Shaping a minibinder for HmoA

An arginine juts from a strand near the end of HmoA, a heme-degrading monooxygenase from Paenibacillus, offering a charged tip and a long, greasy stem. That strand is the center of the site approached by this 94-residue minibinder. Every structure and outcome here comes from a prediction model, with nothing measured in an assay.

Target sequence: MNNESIHHMIIFSLQHEAGSEAAEAFMRDAEHQLTKIPGVKQFRAFRLKPNNHMDYGISMVFDSQEDYAAYASHPLHDDFENLRWKREATRAMVIDYDY

Starting binder: MDEEEIEDEEVEISEKIHVKESDDNWEKFLVPSPRYDFDKRSRRIRVIFFFTLDYLEKLAKKSGLDVSSAESIIKAARKEIKDDLKIVREILKR

A model of the two together, with the target as the first chain:
Amino acid sequence: MNNESIHHMIIFSLQHEAGSEAAEAFMRDAEHQLTKIPGVKQFRAFRLKPNNHMDYGISMVFDSQEDYAAYASHPLHDDFENLRWKREATRAMVIDYDY
Amino acid sequence: MDEEEIEDEEVEISEKIHVKESDDNWEKFLVPSPRYDFDKRSRRIRVIFFFTLDYLEKLAKKSGLDVSSAESIIKAARKEIKDDLKIVREILKR
């Protein structure tokens, strides 16, 4: 079993109403920008069912902790975080696992 | 007693508590993986919760807590985290 793979999932809500044009644009922009970062694999963006506390999620896989660390410090990641995420997200749950 | 056992078992779990950044409106909580209630396949699951201060204040007010106290903010966050961990269990059943 590959013990080096890191699964990274973020479940979150935005200040925008779920399903709104603004929320959908955020999700498209996240996918477009974050998938340009080297090492991002199996990227998925999804909407949670209405009876959850949070509305959206994204997930991705990295082959190693080194790839994950490079992602977390990549300029494209920092740009998205500072220009979109910090302004538009209200809460998040980050789930990282390596089994 | 489970919380004490979990804290005593910090061997491989990354329990680094990252400090809130000064200009961000976010609070970060690192939650260690509960050994017997969370994931039977692996003990290397890390769950981090982030909340804006605005969201935590709303949470604390709903619970009738004094939002000027750091303890009240943490208590509100812990309650929400407990509920959200049920979601994590459902996600990881696969």

The binder's strand from Arg46 to Thr52 pairs with the target's strand from Thr90 to Asp96, while a binder helix covers target His53, Met93 and Ile95. The arginine is target Arg91. All swaps are made in the binder, each on the best design so far, called the incumbent.

1. Would isoleucine in place of Arg43, valine in place of Ile45 and phenylalanine in place of Tyr55 be a gain or a loss for binding? A predicted gain, and this mutant becomes the incumbent. Ile43 packs against target Tyr97, where arginine had no steady partner, while Val45 gives up target Tyr99. Phe55 still leans on target Arg91 but loses the hydrogen bond. The new nonpolar contact may help, though the swaps cannot be credited separately.

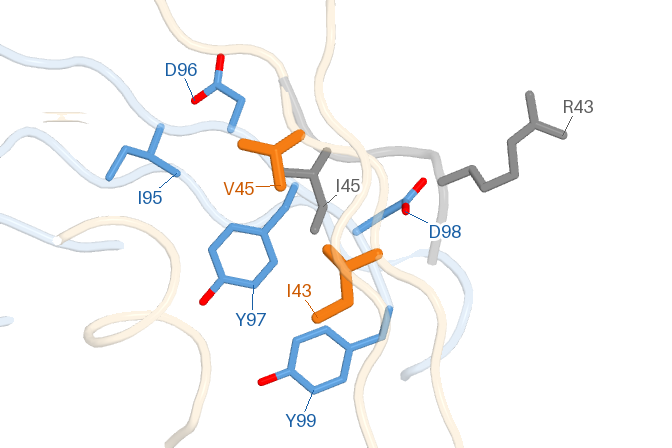
Ile43 and Val45 near target Ile95, Tyr97 and Tyr99, with old side chains gray, new ones orange and target residues blue. Here and below, any dashes link polar atoms that lie close in one sampled model; the text goes by what most predictions agree on, which may be fewer bonds.

2. What is expected of isoleucine in place of Phe50 and aspartate in place of Thr52? Binding is likely much impaired. The model cannot place this mutant reliably. Both original residues made backbone hydrogen bonds across the paired strands, and Thr52 also packed on target Thr90. Aspartate suits strands poorly and may loosen that end.

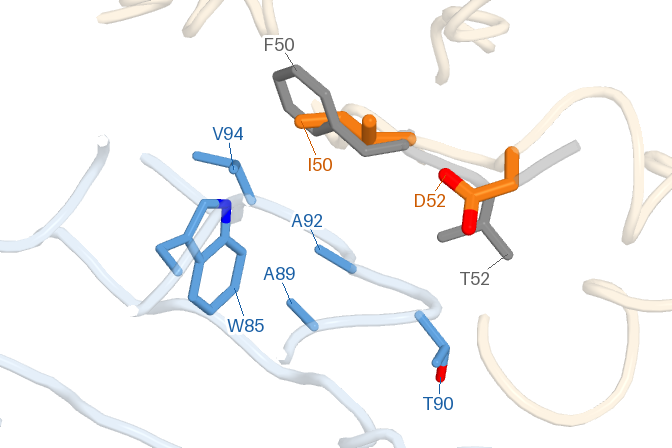
Ile50 and Asp52 beside target Thr90, Ala92 and Val94.

3. Would the binder bind better or worse with glycine in place of Trp26? Worse, the model predicts, and its placement becomes uncertain. Tryptophan covered target Ala89, Thr90 and Arg91 and hydrogen-bonded to the backbone of target Lys86. Glycine has no side chain, so this lone swap suggests that the ring helps anchor the binder.

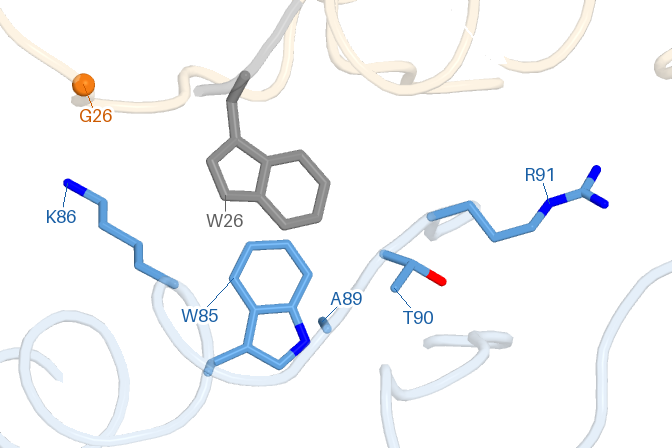
Gly26, overlaid on the earlier pose, near target Lys86, Ala89 and Thr90.

4. Do glycine in place of Asp84 and leucine in place of Ile87 bring a gain or a loss? A computed gain, and both swaps are kept. Asp84 had a hydrogen bond to target His53 and a salt bridge to target Arg91, whereas glycine only grazes target Met93. Leu87 retains Met93 but leaves His53. The contacts, mostly lost, do not explain the improvement.

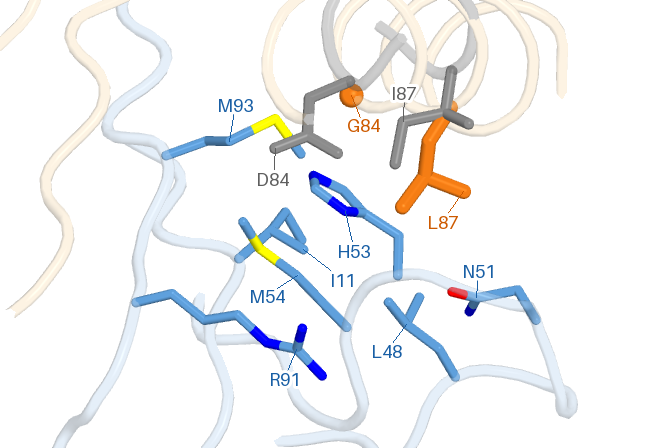
Gly84 and Leu87 near target His53, Met54, Arg91 and Met93.

5. How should glutamine in place of both Trp26 and Gly84, with serine in place of Leu87, compare with the incumbent? Predicted binding is far weaker, with no dependable docking. Trp26 covered target Ala89 and Thr90, and Leu87 covered target Met93. Polar replacements plausibly weaken both patches together.

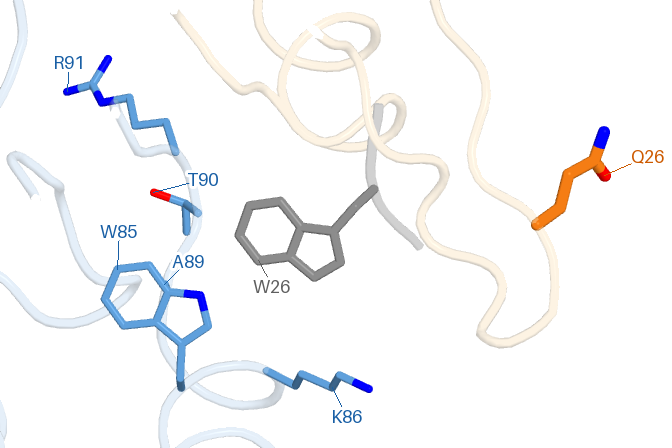
Gln26, overlaid on the earlier pose, near target Ala89 and Thr90.

6. Is binding better or worse with glutamate in place of Ser42, tyrosine in place of Leu92 and methionine in place of Arg94? Much worse, in the model. Positions 42 and 94 have no steady target contact before or after. Tyr92 keeps leucine's contact with target Tyr97 and adds target Met9 and Ile95. The ring may crowd this patch, but the contacts leave the drop unexplained.

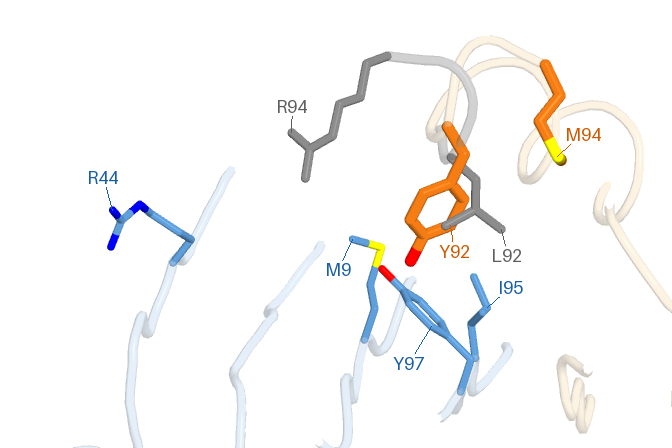
Tyr92 and Met94 near target Met9, Ile95 and Tyr97.

7. Would histidine in place of Phe50 and glutamine in place of Leu87 be a gain or a loss? A predicted loss. His50 preserves the backbone bond to target Ala92 and the packing on target Val94. Gln87 leaves target Met93 to touch target His53 and hydrogen-bond with target Asn52. Uncovering the nonpolar methionine is a plausible cost.

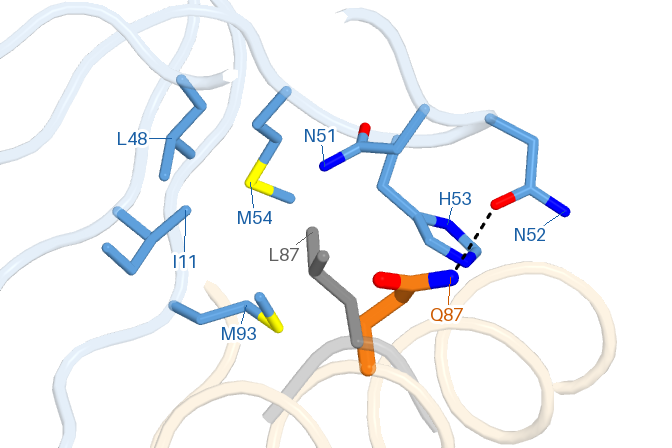
Gln87 among target Asn52, His53 and Met93.

8. What is the expected effect of glutamine in place of Arg46? Binding is likely comparable, so the incumbent stays. Either residue bonds to target Asp96 through the backbone, which suggests that the positive charge matters little.

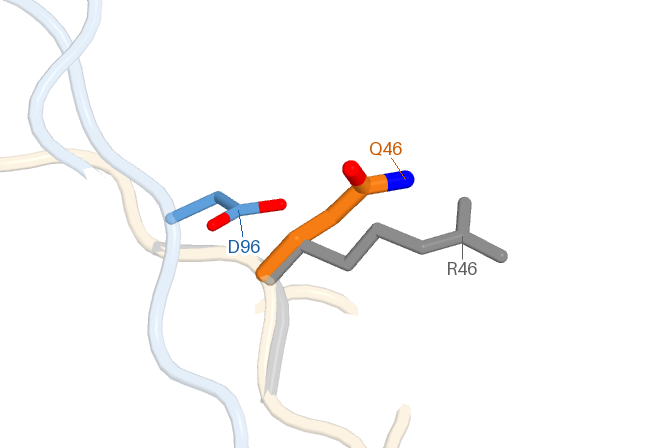
Gln46 opposite target Asp96.

9. Would binding be better or worse with arginine in place of Trp26, leucine in place of Phe49 and tyrosine in place of Phe55? Far worse, by prediction, and no trustworthy complex emerges. The original rings rested on target Ala89 and Thr90, Met93 and Arg91, respectively. Tyr55 was tolerated in the starting design, so suspicion falls more on the other swaps.

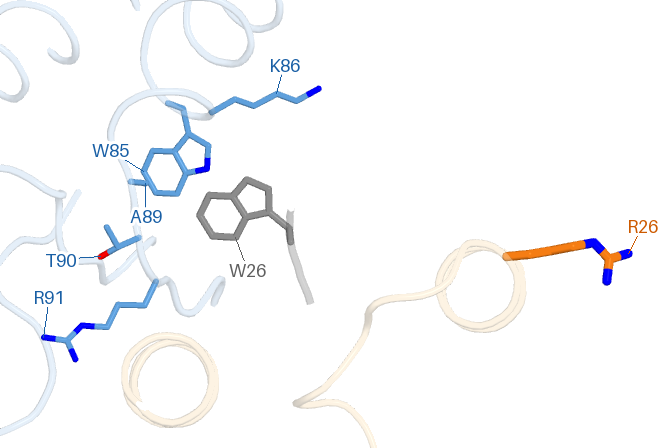
Arg26, overlaid on the earlier pose, near target Ala89, Thr90 and Arg91.

10. Are tryptophan in place of Arg44 and asparagine in place of Phe55 a gain or a loss? A large predicted loss, with the binder's position unresolved. Arg44 only brushed target Asp96 through Asp98, while Phe55 lay against target Arg91. Asparagine probably cannot cover the arginine as a ring does, though the bulky tryptophan may also interfere.

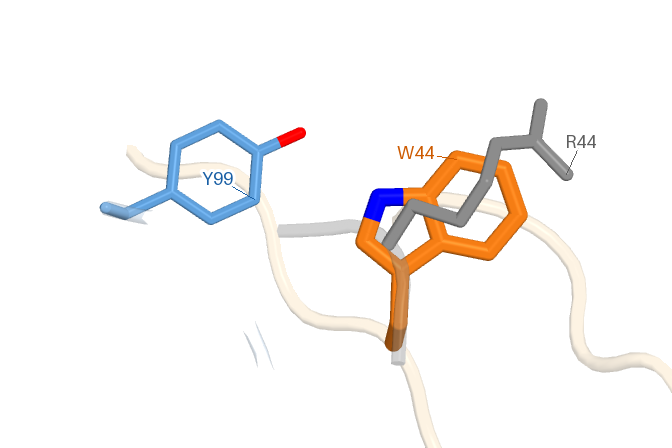
Trp44, overlaid on the earlier pose, near target Tyr99.

11. What should follow from tyrosine in place of Phe49, histidine in place of Phe55 and aspartate in place of Arg94? Binding is likely much impaired. Tyr49 keeps target Met93, adds target Met54 and hydrogen-bonds to target His53, but binder Leu87 loses Met93. His55 still touches target Arg91, and position 94 remains out of contact. More polar rings may suit this face poorly.

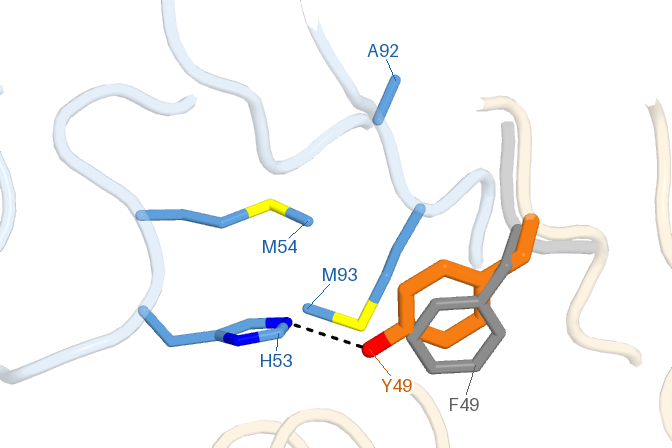
Tyr49 beside target His53, Met54 and Met93.

12. Would the binder do better or worse with glutamate in place of Phe50? Better, the model predicts, and this mutant takes over. The backbone bond to target Ala92 survives, while packing on target Val94 disappears. The ring is evidently dispensable, but no new contact accounts for the gain.

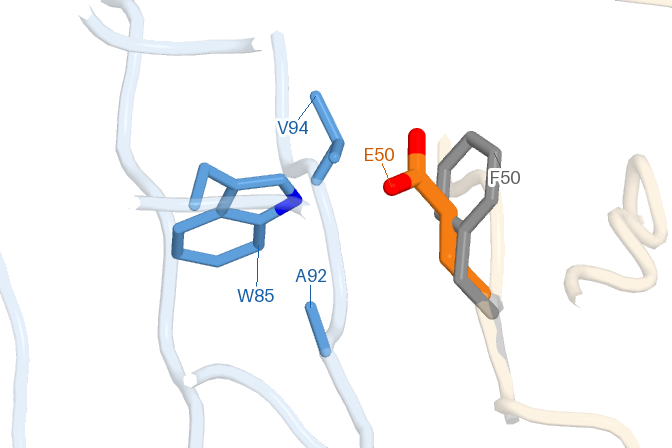
Glu50 near target Trp85, Ala92 and Val94.

13. Is arginine in place of Glu50 a gain or a loss? A computed loss. Arginine keeps the bond to target Ala92 and even adds a salt bridge to target Glu81. Exposed ion pairs often yield little, since both partners must shed water, but the contacts do not show why this mutant falls behind.

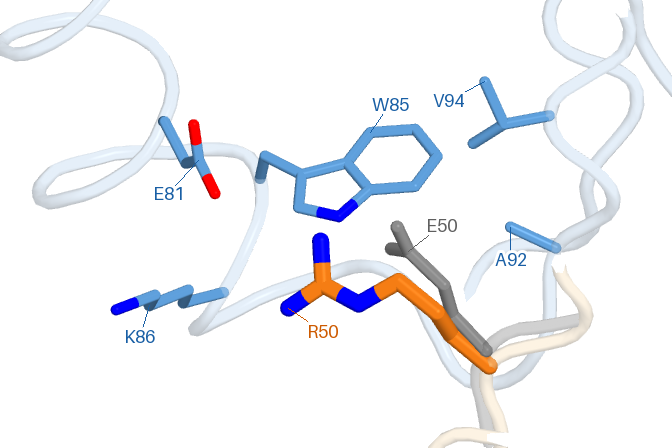
Arg50 near target Glu81, Lys86 and Ala92.

14. How should tyrosine in place of Phe49, aspartate in place of Glu50 and glycine in place of Val88 fare? Predicted binding falls steeply, and the docking is unreliable. Phe49 and Val88 both covered target Met93, with Val88 also reaching target Ile95. Glycine removes some of that cover and may destabilize the helix, while aspartate may weaken the strand opposite target Ala92.

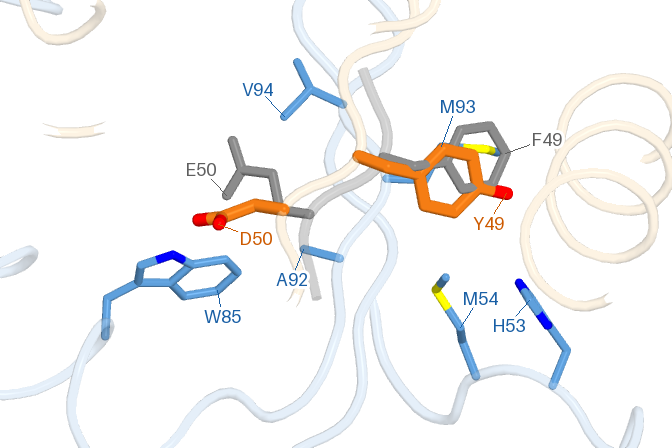
Tyr49 and Asp50 near target His53, Ala92 and Met93.

15. Is binding better or worse with lysine in place of Asp2, leucine in place of Val47 and glutamine in place of Glu50? Neither: it is predicted to be similar, and the incumbent stands. Position 2 stays out of contact, Leu47 touches target Ile95 as valine did, and Gln50 keeps the bond to target Ala92. Negative charge at 50 therefore seems optional.

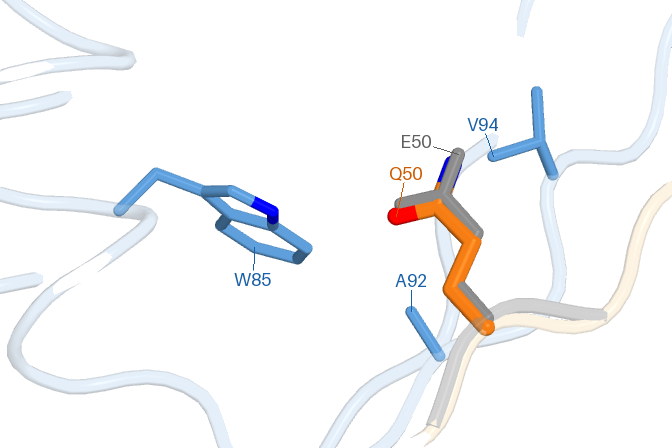
Gln50 near target Trp85, Ala92 and Val94.

16. Would glycine in place of Trp26, lysine in place of Ile48 and glutamate in place of Asp83 be a gain or a loss? A heavy predicted loss, without a credible placement. Ile48 paired with the backbone of target Val94, and Asp83 touched target His53. Removing Trp26 from target Ala89 and Thr90 already hurt on its own, and the other swaps may deepen the damage.

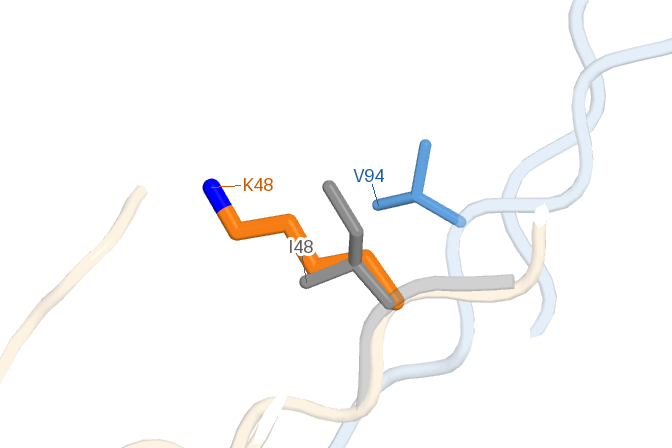
Lys48 beside target Val94.

17. What is expected of proline in place of Arg44, leucine in place of Val47 and threonine in place of Ile48? Binding is likely improved, and all three are kept. Pro44 gives up a salt bridge with target Asp98, Leu47 only skims target Ile95, and Thr48 retains the backbone bond to target Val94. Elsewhere, binder Phe38 now packs on target Tyr97 and Tyr99, and binder Asp39 hydrogen-bonds to Tyr99, although binder Leu92 leaves Tyr97. Proline may reshape this stretch toward the tyrosines, but no mutant isolates it.

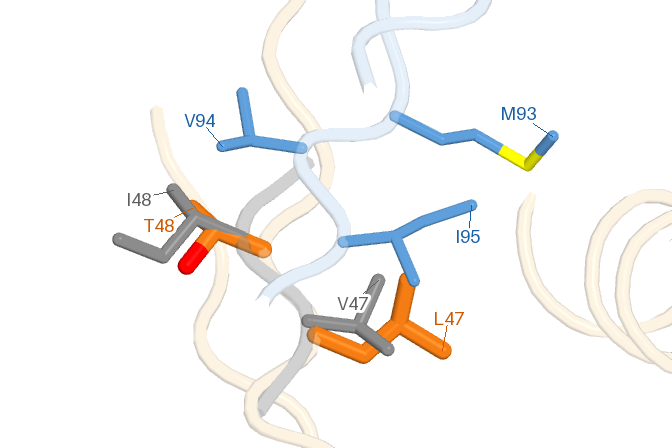
Leu47 and Thr48 along target Met93, Val94 and Ile95.

That last mutant is the best overall, with a confidently modelled interface and predicted binding far better than the starting design's. It carries Ile43, Pro44, Val45, Leu47, Thr48, Glu50, Phe55, Gly84 and Leu87.

Final binder: MDEEEIEDEEVEISEKIHVKESDDNWEKFLVPSPRYDFDKRSIPVRLTFEFTLDFLEKLAKKSGLDVSSAESIIKAARKEIKDGLKLVREILKR

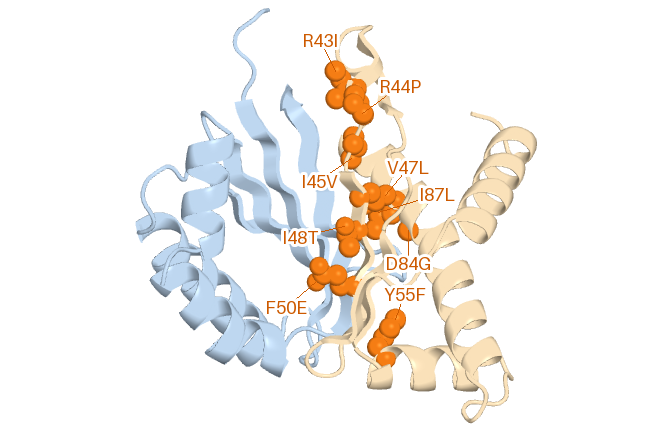
The whole final complex, with the target pale blue, the binder pale orange and side chains that differ from the start as orange spheres.

The predictions favor a binder that pairs backbones with target Thr90, Ala92, Val94 and Asp96 through binder positions 52, 50, 48 and 46. Side chains along this strand can be polar, with glutamate preferred to phenylalanine or arginine at 50.

Around it, they favor nonpolar cover: binder Trp26 over target Ala89 and Thr90, Phe55 against target Arg91, and Phe49, Leu87 and Val88 around target Met93. Binder Phe38 and Ile43 extend that cover to target Tyr97 and Tyr99. Removing Trp26 is the clearest thing to avoid. Polar replacements at 49, 55 and 87, glycine at 88 and tyrosine at 92 also look unfavorable, though they were tried only in combinations. An added salt bridge or hydrogen bond is no guarantee of better predicted binding.